# Mutating a minibinder against nucleoside diphosphate kinase

The target was nucleoside diphosphate kinase from Oleidesulfovibrio alaskensis.

Target sequence: MAERTFAIIKPDATRRNLEGPILSVIQQNGLRVVAMKKMRLTREQAEGFYHVHKERPFFASLTDFMTSGPIVAMVLEGDNAVARWRELMGATNPENAAEGTIRRQFAEGLEANSVHGSDAAETAAFEMGYFFNAMEITG

Starting binder: ESEYERIVRDLLREGRRRLRLSGELRDVSYTVSEDDDGYLSVEFYDRRGRRVLLVAYYRGRVFVQRYRR

A model of the two together, with the target as the first chain:
Amino acid sequence: MAERTFAIIKPDATRRNLEGPILSVIQQNGLRVVAMKKMRLTREQAEGFYHVHKERPFFASLTDFMTSGPIVAMVLEGDNAVARWRELMGATNPENAAEGTIRRQFAEGLEANSVHGSDAAETAAFEMGYFFNAMEITG
Amino acid sequence: ESEYERIVRDLLREGRRRLRLSGELRDVSYTVSEDDDGYLSVEFYDRRGRRVLLVAYYRGRVFVQRYRR
């Protein structure tokens, strides 16, 4: 019925206690949080998440960042949730992010951009199943 | 000039330097891509459209990958 997508509040945002402000933006913009957990990724977990990049020279730097602090993993639900969430996140470069987006409000630069969202339905399915079992997704 | 534009310029300069040293600079093309994870990359292609070099930036570091033919 409604579409679901995967989202992360990244370590740069949790370090700054931005979970609340970010969730407020999400919930005020037509997305329901249907699963949520705060966790610290192990290196192995981060490497599995970034498996498509394991041949890239910056792979270790990506996993270093995502293991540098706690994250909040979420499943969001709403009309066109994959596209809606990416629109709400804003452009990766916060200087180009539209007003009202999370990255315009909170990101500290290109690589400290506060949030992650699945880029397509297929990646959303993988990422949701990677982080959550069915009992953890409550609707 | 934005931070993005400076980084792309620096990646292009480094990639061209490496291609010049390997004798591969003639007739190359490139693409620039920005990823949601916050890395920037420039990939260079030969005249056949095959990838020859990637130069990427992530969190203050430059990374290089050559592609074997």

All structures and effects on binding came from computed models of the complex and were not measured.

## Step 1: Tyr39Gln and Arg59Glu

With Tyr39Gln and Arg59Glu, the binder was predicted to bind less strongly than its parent, the starting design. Tyr39 had rested against target His53 and Phe58, and Arg59 against target Phe65 and Glu111. The variant could not be placed reliably, so lost aromatic packing and repulsion from Glu111 were only possible explanations.

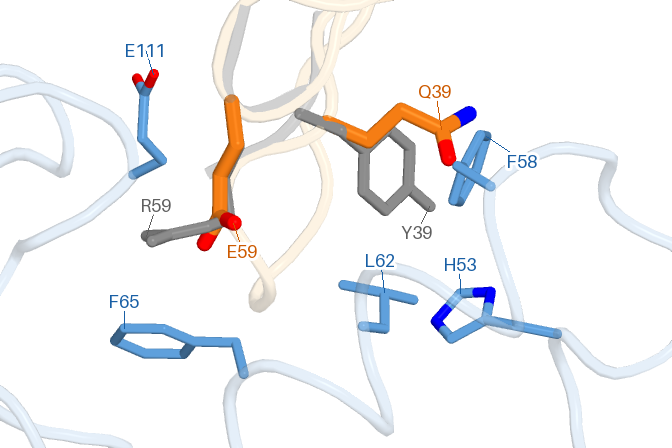
Tyr39Gln and Arg59Glu overlaid on the parent's pose, with old side chains gray, new ones orange, and target His53, Phe58, Phe65 and Glu111 blue. Dashes in these pictures mark polar contacts in a single prediction; the text follows the consensus of the predictions, so the two can differ.

## Step 2: Tyr4Ser and Asp37Leu

Tyr4Ser with Asp37Leu likely disfavored complex formation, and the modelled arrangement was uncertain. Helix residue Tyr4 had only grazed target Asn93, whereas loop residue Asp37 had hydrogen-bonded to target Tyr50, a bond that a leucine side chain cannot make.

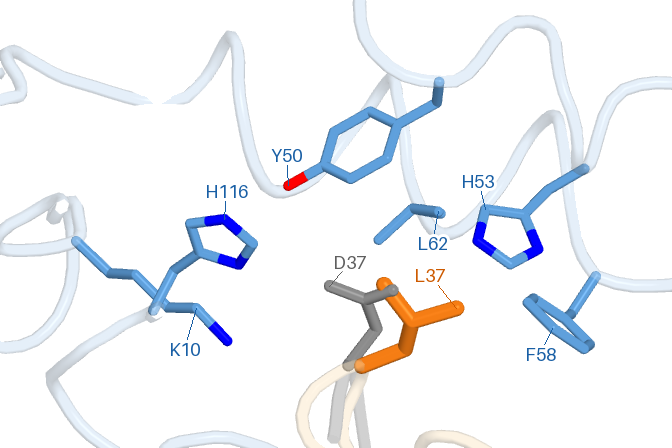
Asp37Leu among target Lys10, Tyr50, Leu62 and His116.

## Step 3: Tyr4Trp and Leu40Phe

For Tyr4Trp and Leu40Phe, the model expected binding to fall. Leu40, on the binder's second strand, had leaned on target Leu110. Either larger side chain may have been hard to accommodate, but no dependable structure emerged to show this.

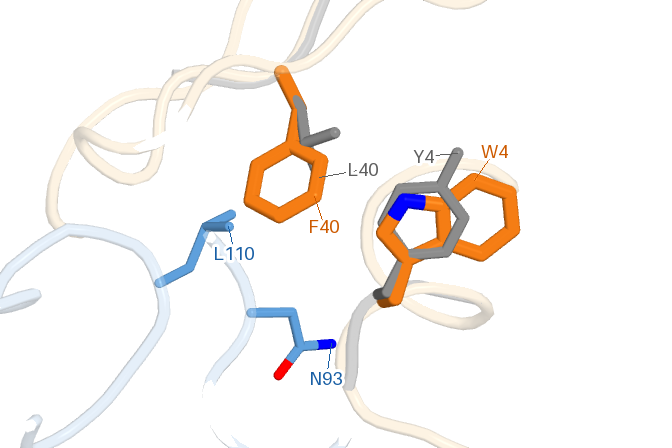
Tyr4Trp and Leu40Phe overlaid on the parent's pose, near target Asn93 and Leu110.

## Step 4: Tyr39Trp and Leu54Tyr

With Tyr39Trp and Leu54Tyr in place, the modelled binder plausibly bound better, and it became the parent. Trp39 kept target His53 and Phe58 and also reached Leu62. On the third strand, Leu54 had met only target Pro57, while Tyr54 added Arg56 and Phe58. Binder Tyr58 also gained contact with Phe58. Broader rings probably covered this largely nonpolar patch more fully, though neither mutation was tested alone.

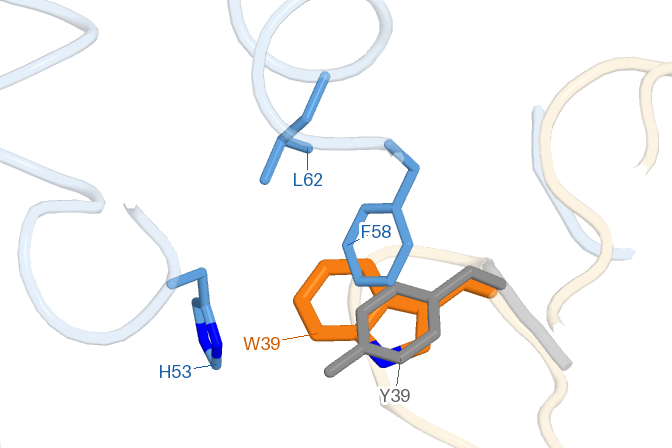
Tyr39Trp beside target His53, Phe58 and Leu62.

## Step 5: Leu40Val

Changed by Leu40Val alone, the binder was predicted to bind far less strongly. Leu40 had packed against target Leu110, and valine is one carbon shorter and branches nearer the backbone. The position appeared sensitive to size or shape, but without a reliable complex the cause remained open.

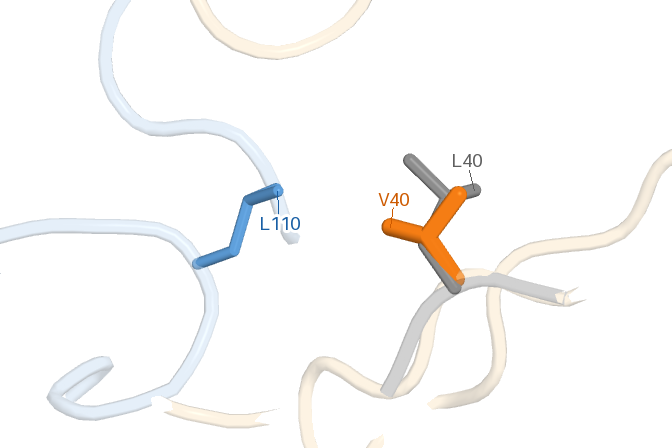
Leu40Val overlaid on the parent's pose, beside target Leu110.

## Step 6: Tyr58Ala and Arg61Asp

Tyr58Ala with Arg61Asp likely disfavored complex formation severely, leaving no convincing predicted arrangement. Tyr58, on the third strand, had spanned target Phe58, Ser61, Leu62 and Glu111, while Arg61 had merely brushed Ser61. Losing the ring was the more obvious suspect, although the charge reversal could have contributed.

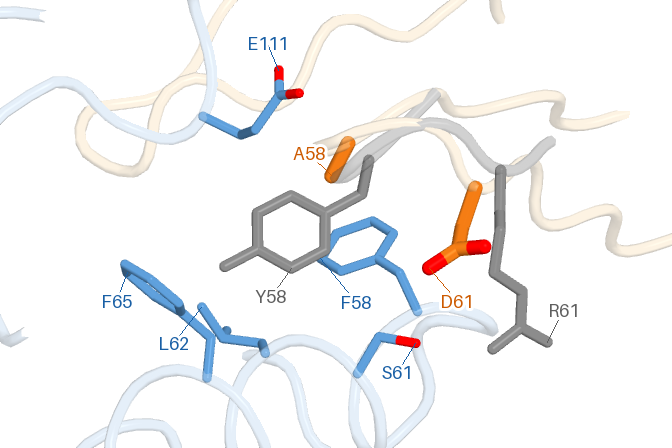
Tyr58Ala and Arg61Asp overlaid on the parent's pose, near target Phe58, Ser61, Leu62 and Glu111.

## Step 7: Val62Ile and Phe63Tyr

For Val62Ile and Phe63Tyr, both on the fourth strand, the model expected binding to rise, and both were carried forward. Position 62 still made no lasting target contact, and Tyr63 lay on target Pro57 and Phe58 as phenylalanine had. Binder Arg51 no longer sat close to target Arg56, which may have eased repulsion; the mutated residues' own contacts did not explain the gain.

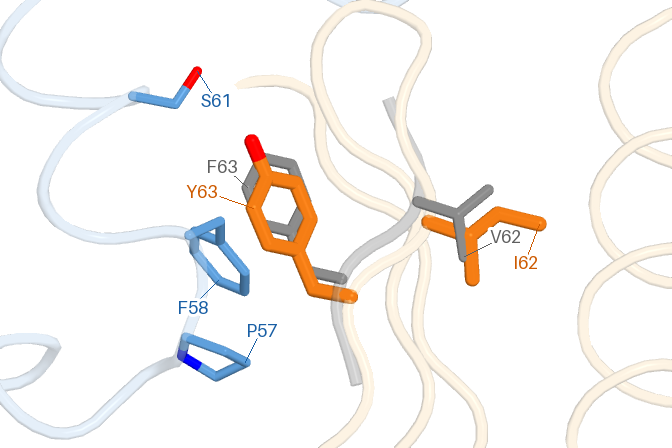
Val62Ile and Phe63Tyr with target Pro57, Phe58 and Ser61.

## Step 8: Tyr4Ser and Ile7Tyr

With Tyr4Ser and Ile7Tyr in its helix, the modelled binder plausibly bound worse. Ser4 gained a hydrogen bond to target Asn93. Position 7 lost its faint contact with target Leu110, against which binder Glu34 now packed. These contacts gave no clear reason for the decline.

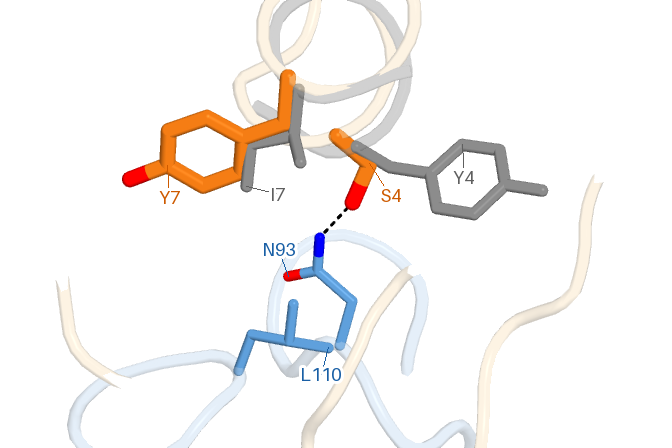
Tyr4Ser and Ile7Tyr with target Asn93 and Leu110.

## Step 9: Tyr58Asn

Once mutated by Tyr58Asn, the binder was predicted to bind much less strongly. This step isolated binder position 58. Although the variant's placement was uncertain, a small polar amide presumably could not replace a ring lying across target Phe58, Ser61, Leu62 and Glu111.

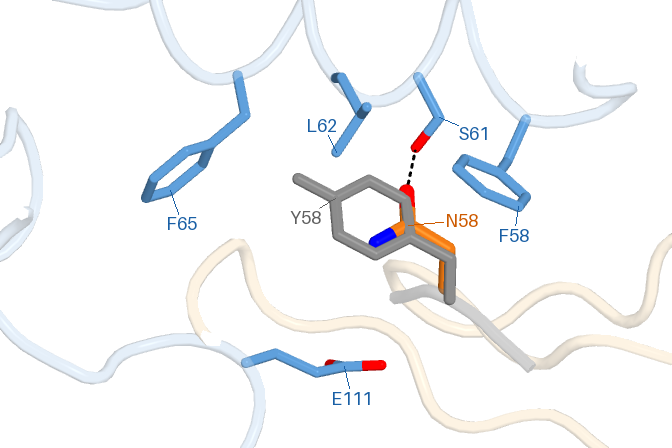
Tyr58Asn with target Phe58, Ser61, Leu62 and Glu111.

## Step 10: Asp37Glu and Gly60Arg

The loop mutations Asp37Glu and Gly60Arg likely favored complex formation in the model, and both entered the parent. Asp37 had by now formed a salt bridge with target Lys10 and a hydrogen bond to His116, while resting on Tyr50. Glu37 kept these, adding a hydrogen bond to Tyr50 and packing against His116. The longer acid probably reached this polar site better. Arg60 made no stable target contact, but its contribution could not be excluded.

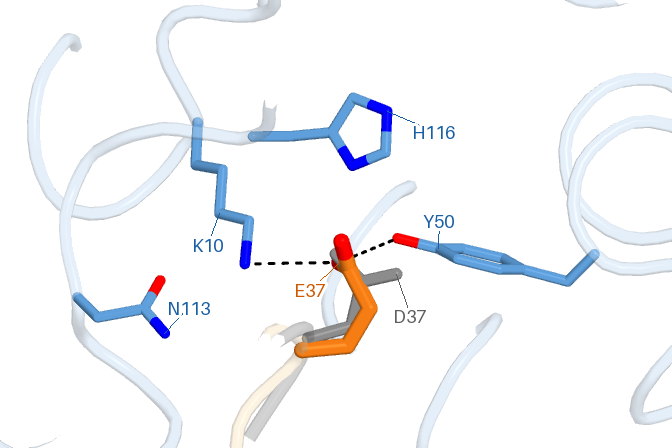
Asp37Glu among target Lys10, Tyr50, Asn113 and His116.

## Step 11: Ser22Arg and Asp35Ser

For Ser22Arg and Asp35Ser, the model expected binding to hold about steady, and the parent was retained. Helix position 22 engaged the target in neither form. First-strand Asp35 had only skimmed target His53 and Thr92, and serine still skimmed Thr92. Some packing by binder Asp36 and Glu37 disappeared without evident cost.

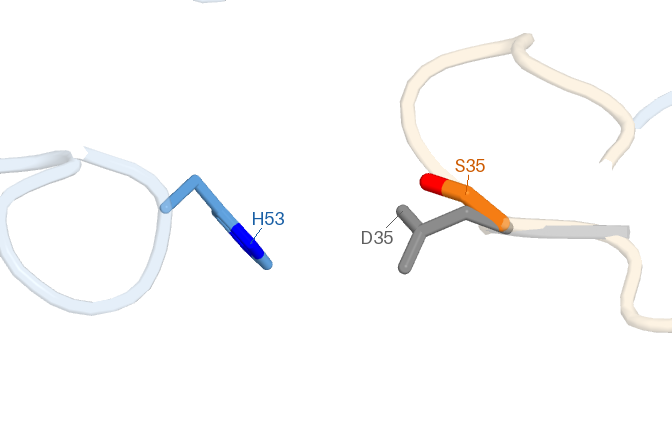
Asp35Ser near target His53.

## Step 12: Leu21Ala

With Leu21Ala in place, the modelled binder plausibly bound about the same, and the mutation was not kept. Neither side chain at this helix position made persistent contact with the target, consistent with the neutral result.

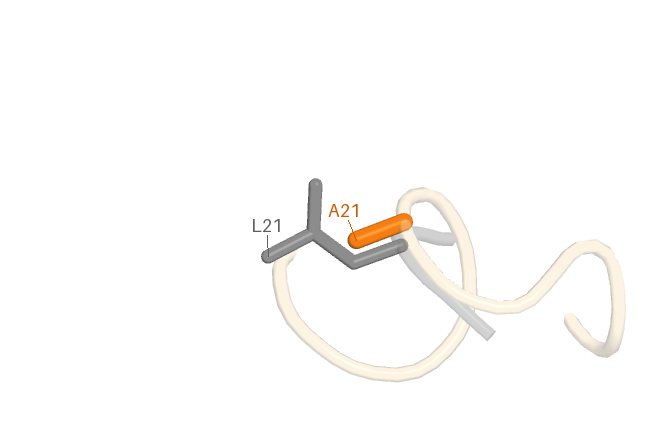
Leu21Ala, with no target residue near enough to draw.

## Step 13: Tyr4Arg and Arg59Lys

Carrying Tyr4Arg and Arg59Lys, the binder was predicted to bind far less strongly. Lys59 preserved the loop's positive charge and its packing against target Phe65 and Glu111, but lost the hydrogen bonds to the side chain and backbone of target Ser61. Arginine's branched array of donors may therefore have mattered beyond its charge. However, position 4 also left target Asn93, and binder Asp36, Glu37 and Tyr58 changed their packing.

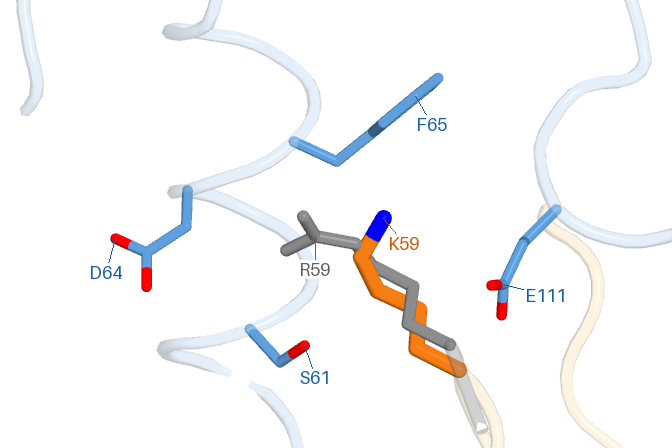
Arg59Lys beside target Ser61, Asp64, Phe65 and Glu111.

## Step 14: Gly38Tyr and Arg59Tyr

Gly38Tyr with Arg59Tyr likely disfavored the predicted complex by a wide margin. Second-strand Gly38 had made only glancing contacts, whereas Tyr38 pressed against target Lys10, Phe65 and Glu111. Tyr59 kept Glu111 but lost Phe65 and the bonds to target Ser61. The ring at 38 may have crowded the site or failed to repay those losses.

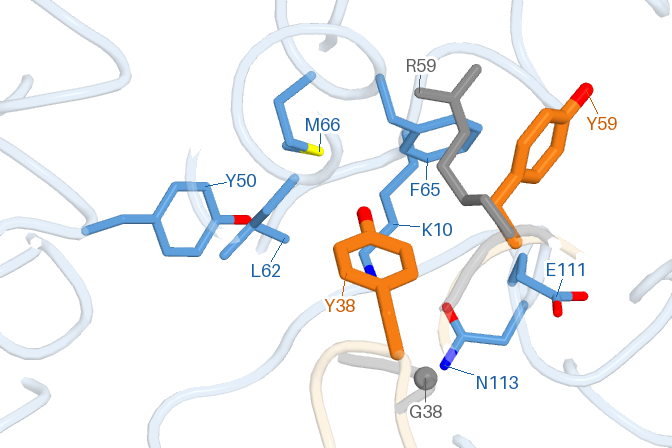
Gly38Tyr and Arg59Tyr among target Lys10, Phe65 and Glu111.

## Step 15: Tyr58Leu and Arg59Tyr

For Tyr58Leu and Arg59Tyr, the model expected binding to fall. Leu58 retained the target's nonpolar Phe58 and Leu62 but not Ser61 or Glu111. Tyr59 lay against target Ser61, Phe65 and Glu111 without arginine's hydrogen bonds. A new bond from binder Tyr63 to Ser61 apparently did not compensate.

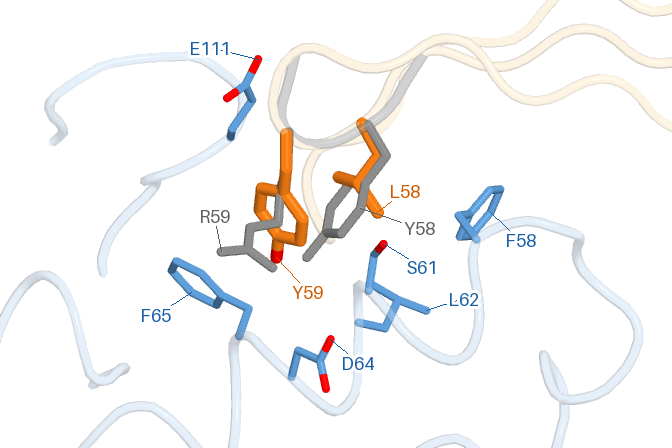
Tyr58Leu and Arg59Tyr with target Phe58, Ser61, Leu62, Phe65 and Glu111.

## Step 16: Glu37Tyr

With Glu37Tyr alone, the modelled binder plausibly bound far worse. The ring contacted target Tyr50, His53, Leu62 and His116, but the salt bridge to target Lys10 and the hydrogen bonds to Tyr50 and His116 vanished. This site seemed to reward a carboxylate over added contact surface.

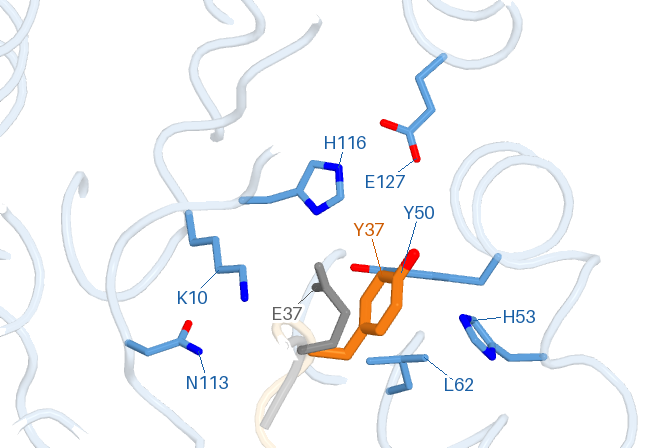
Glu37Tyr among target Lys10, Tyr50, His53, Leu62 and His116.

## Step 17: Leu40Ile

After Leu40Ile, the binder was predicted to bind more strongly, and it became the parent. Ile40 touched target Leu110 more lightly than leucine had, so direct packing did not explain the gain. Binder Glu3 acquired a hydrogen bond to target Asn93, while binder Glu34 and Glu37 shed some packing. Isoleucine may have suited the strand while preserving the volume that valine lacked.

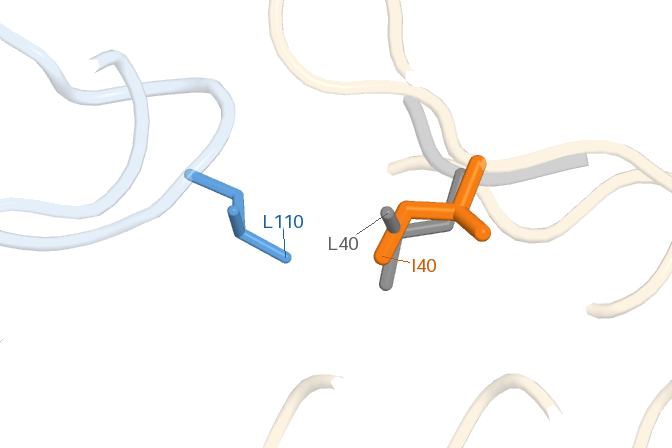
Leu40Ile beside target Leu110.

## Step 18: Glu3Lys and Arg59Thr

Glu3Lys with Arg59Thr likely disfavored complex formation sharply in the model. Lys3 removed a like-charge pairing with target Glu95 but forfeited the bond to Asn93. Thr59 kept target Glu111 and added a backbone hydrogen bond to it, yet seemed too short to reach target Ser61 and Phe65. Either mutation could have been responsible.

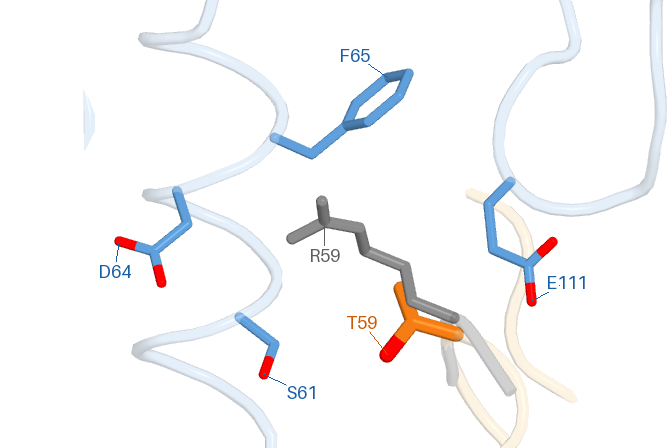
Arg59Thr with target Ser61, Asp64, Phe65 and Glu111.

## Step 19: Glu3Arg and Tyr54Lys

For Glu3Arg and Tyr54Lys, the model expected binding to fall steeply. Glu3 had bonded to target Asn93, and Tyr54 had covered target Arg56, Pro57 and Phe58. Replacing that ring with a positive charge near Arg56 was conceivably costly, but no trustworthy complex was obtained.

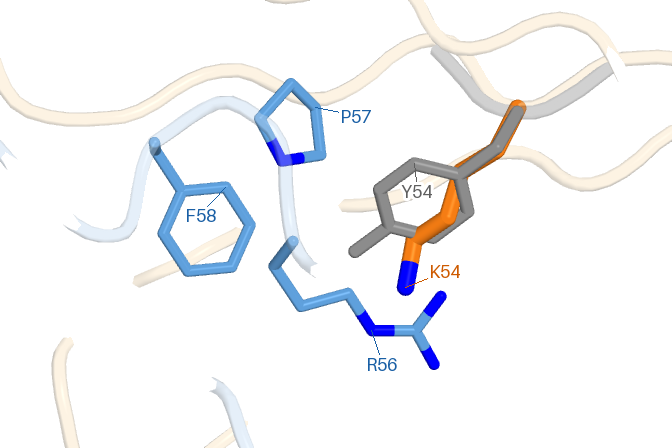
Tyr54Lys overlaid on the parent's pose, beside target Arg56, Pro57 and Phe58.

## The resulting design

The best design, from step 17, was predicted to bind far better than the starting binder and had a confidently modelled interface. It carried Asp37Glu, Tyr39Trp, Leu40Ile, Leu54Tyr, Gly60Arg, Val62Ile and Phe63Tyr.

Final binder: ESEYERIVRDLLREGRRRLRLSGELRDVSYTVSEDDEGWISVEFYDRRGRRVLYVAYYRRRIYVQRYRR

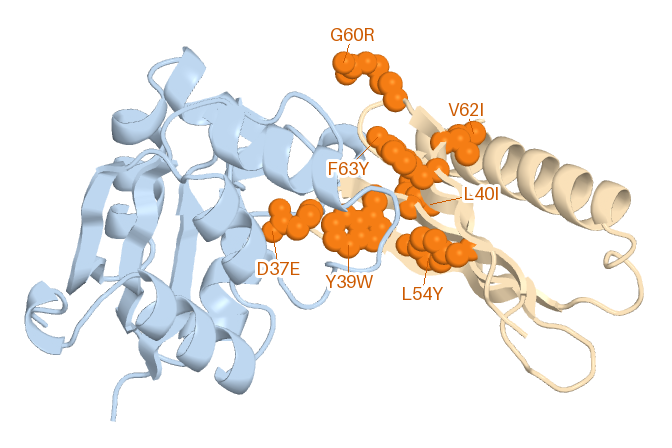
The whole final complex, with the target pale blue, the binder pale orange and the mutated side chains as orange spheres.

## What the target wanted from a binder

The predictions favored an aromatic sheet face, with binder Trp39, Tyr54, Tyr58 and Tyr63 gathered around target Phe58 and its neighbors Pro57 and Leu62. Beside it they favored an acidic loop, with Glu37 engaging target Lys10, Tyr50 and His116, and Asp36, which was never varied, pairing with target Arg86 and Arg103. Isoleucine did best at binder position 40. Arginine, bonding to target Ser61, was preferred at 59, although every replacement there came with a second mutation.

Single mutations argued most clearly against tyrosine at binder position 37, valine at 40 and asparagine at 58. Paired mutations also cautioned against bulk at 38 and lysine at 54. Overall, the models favored broad rings over the target's nonpolar patch and disfavored trading salt bridges or hydrogen bonds for extra packing.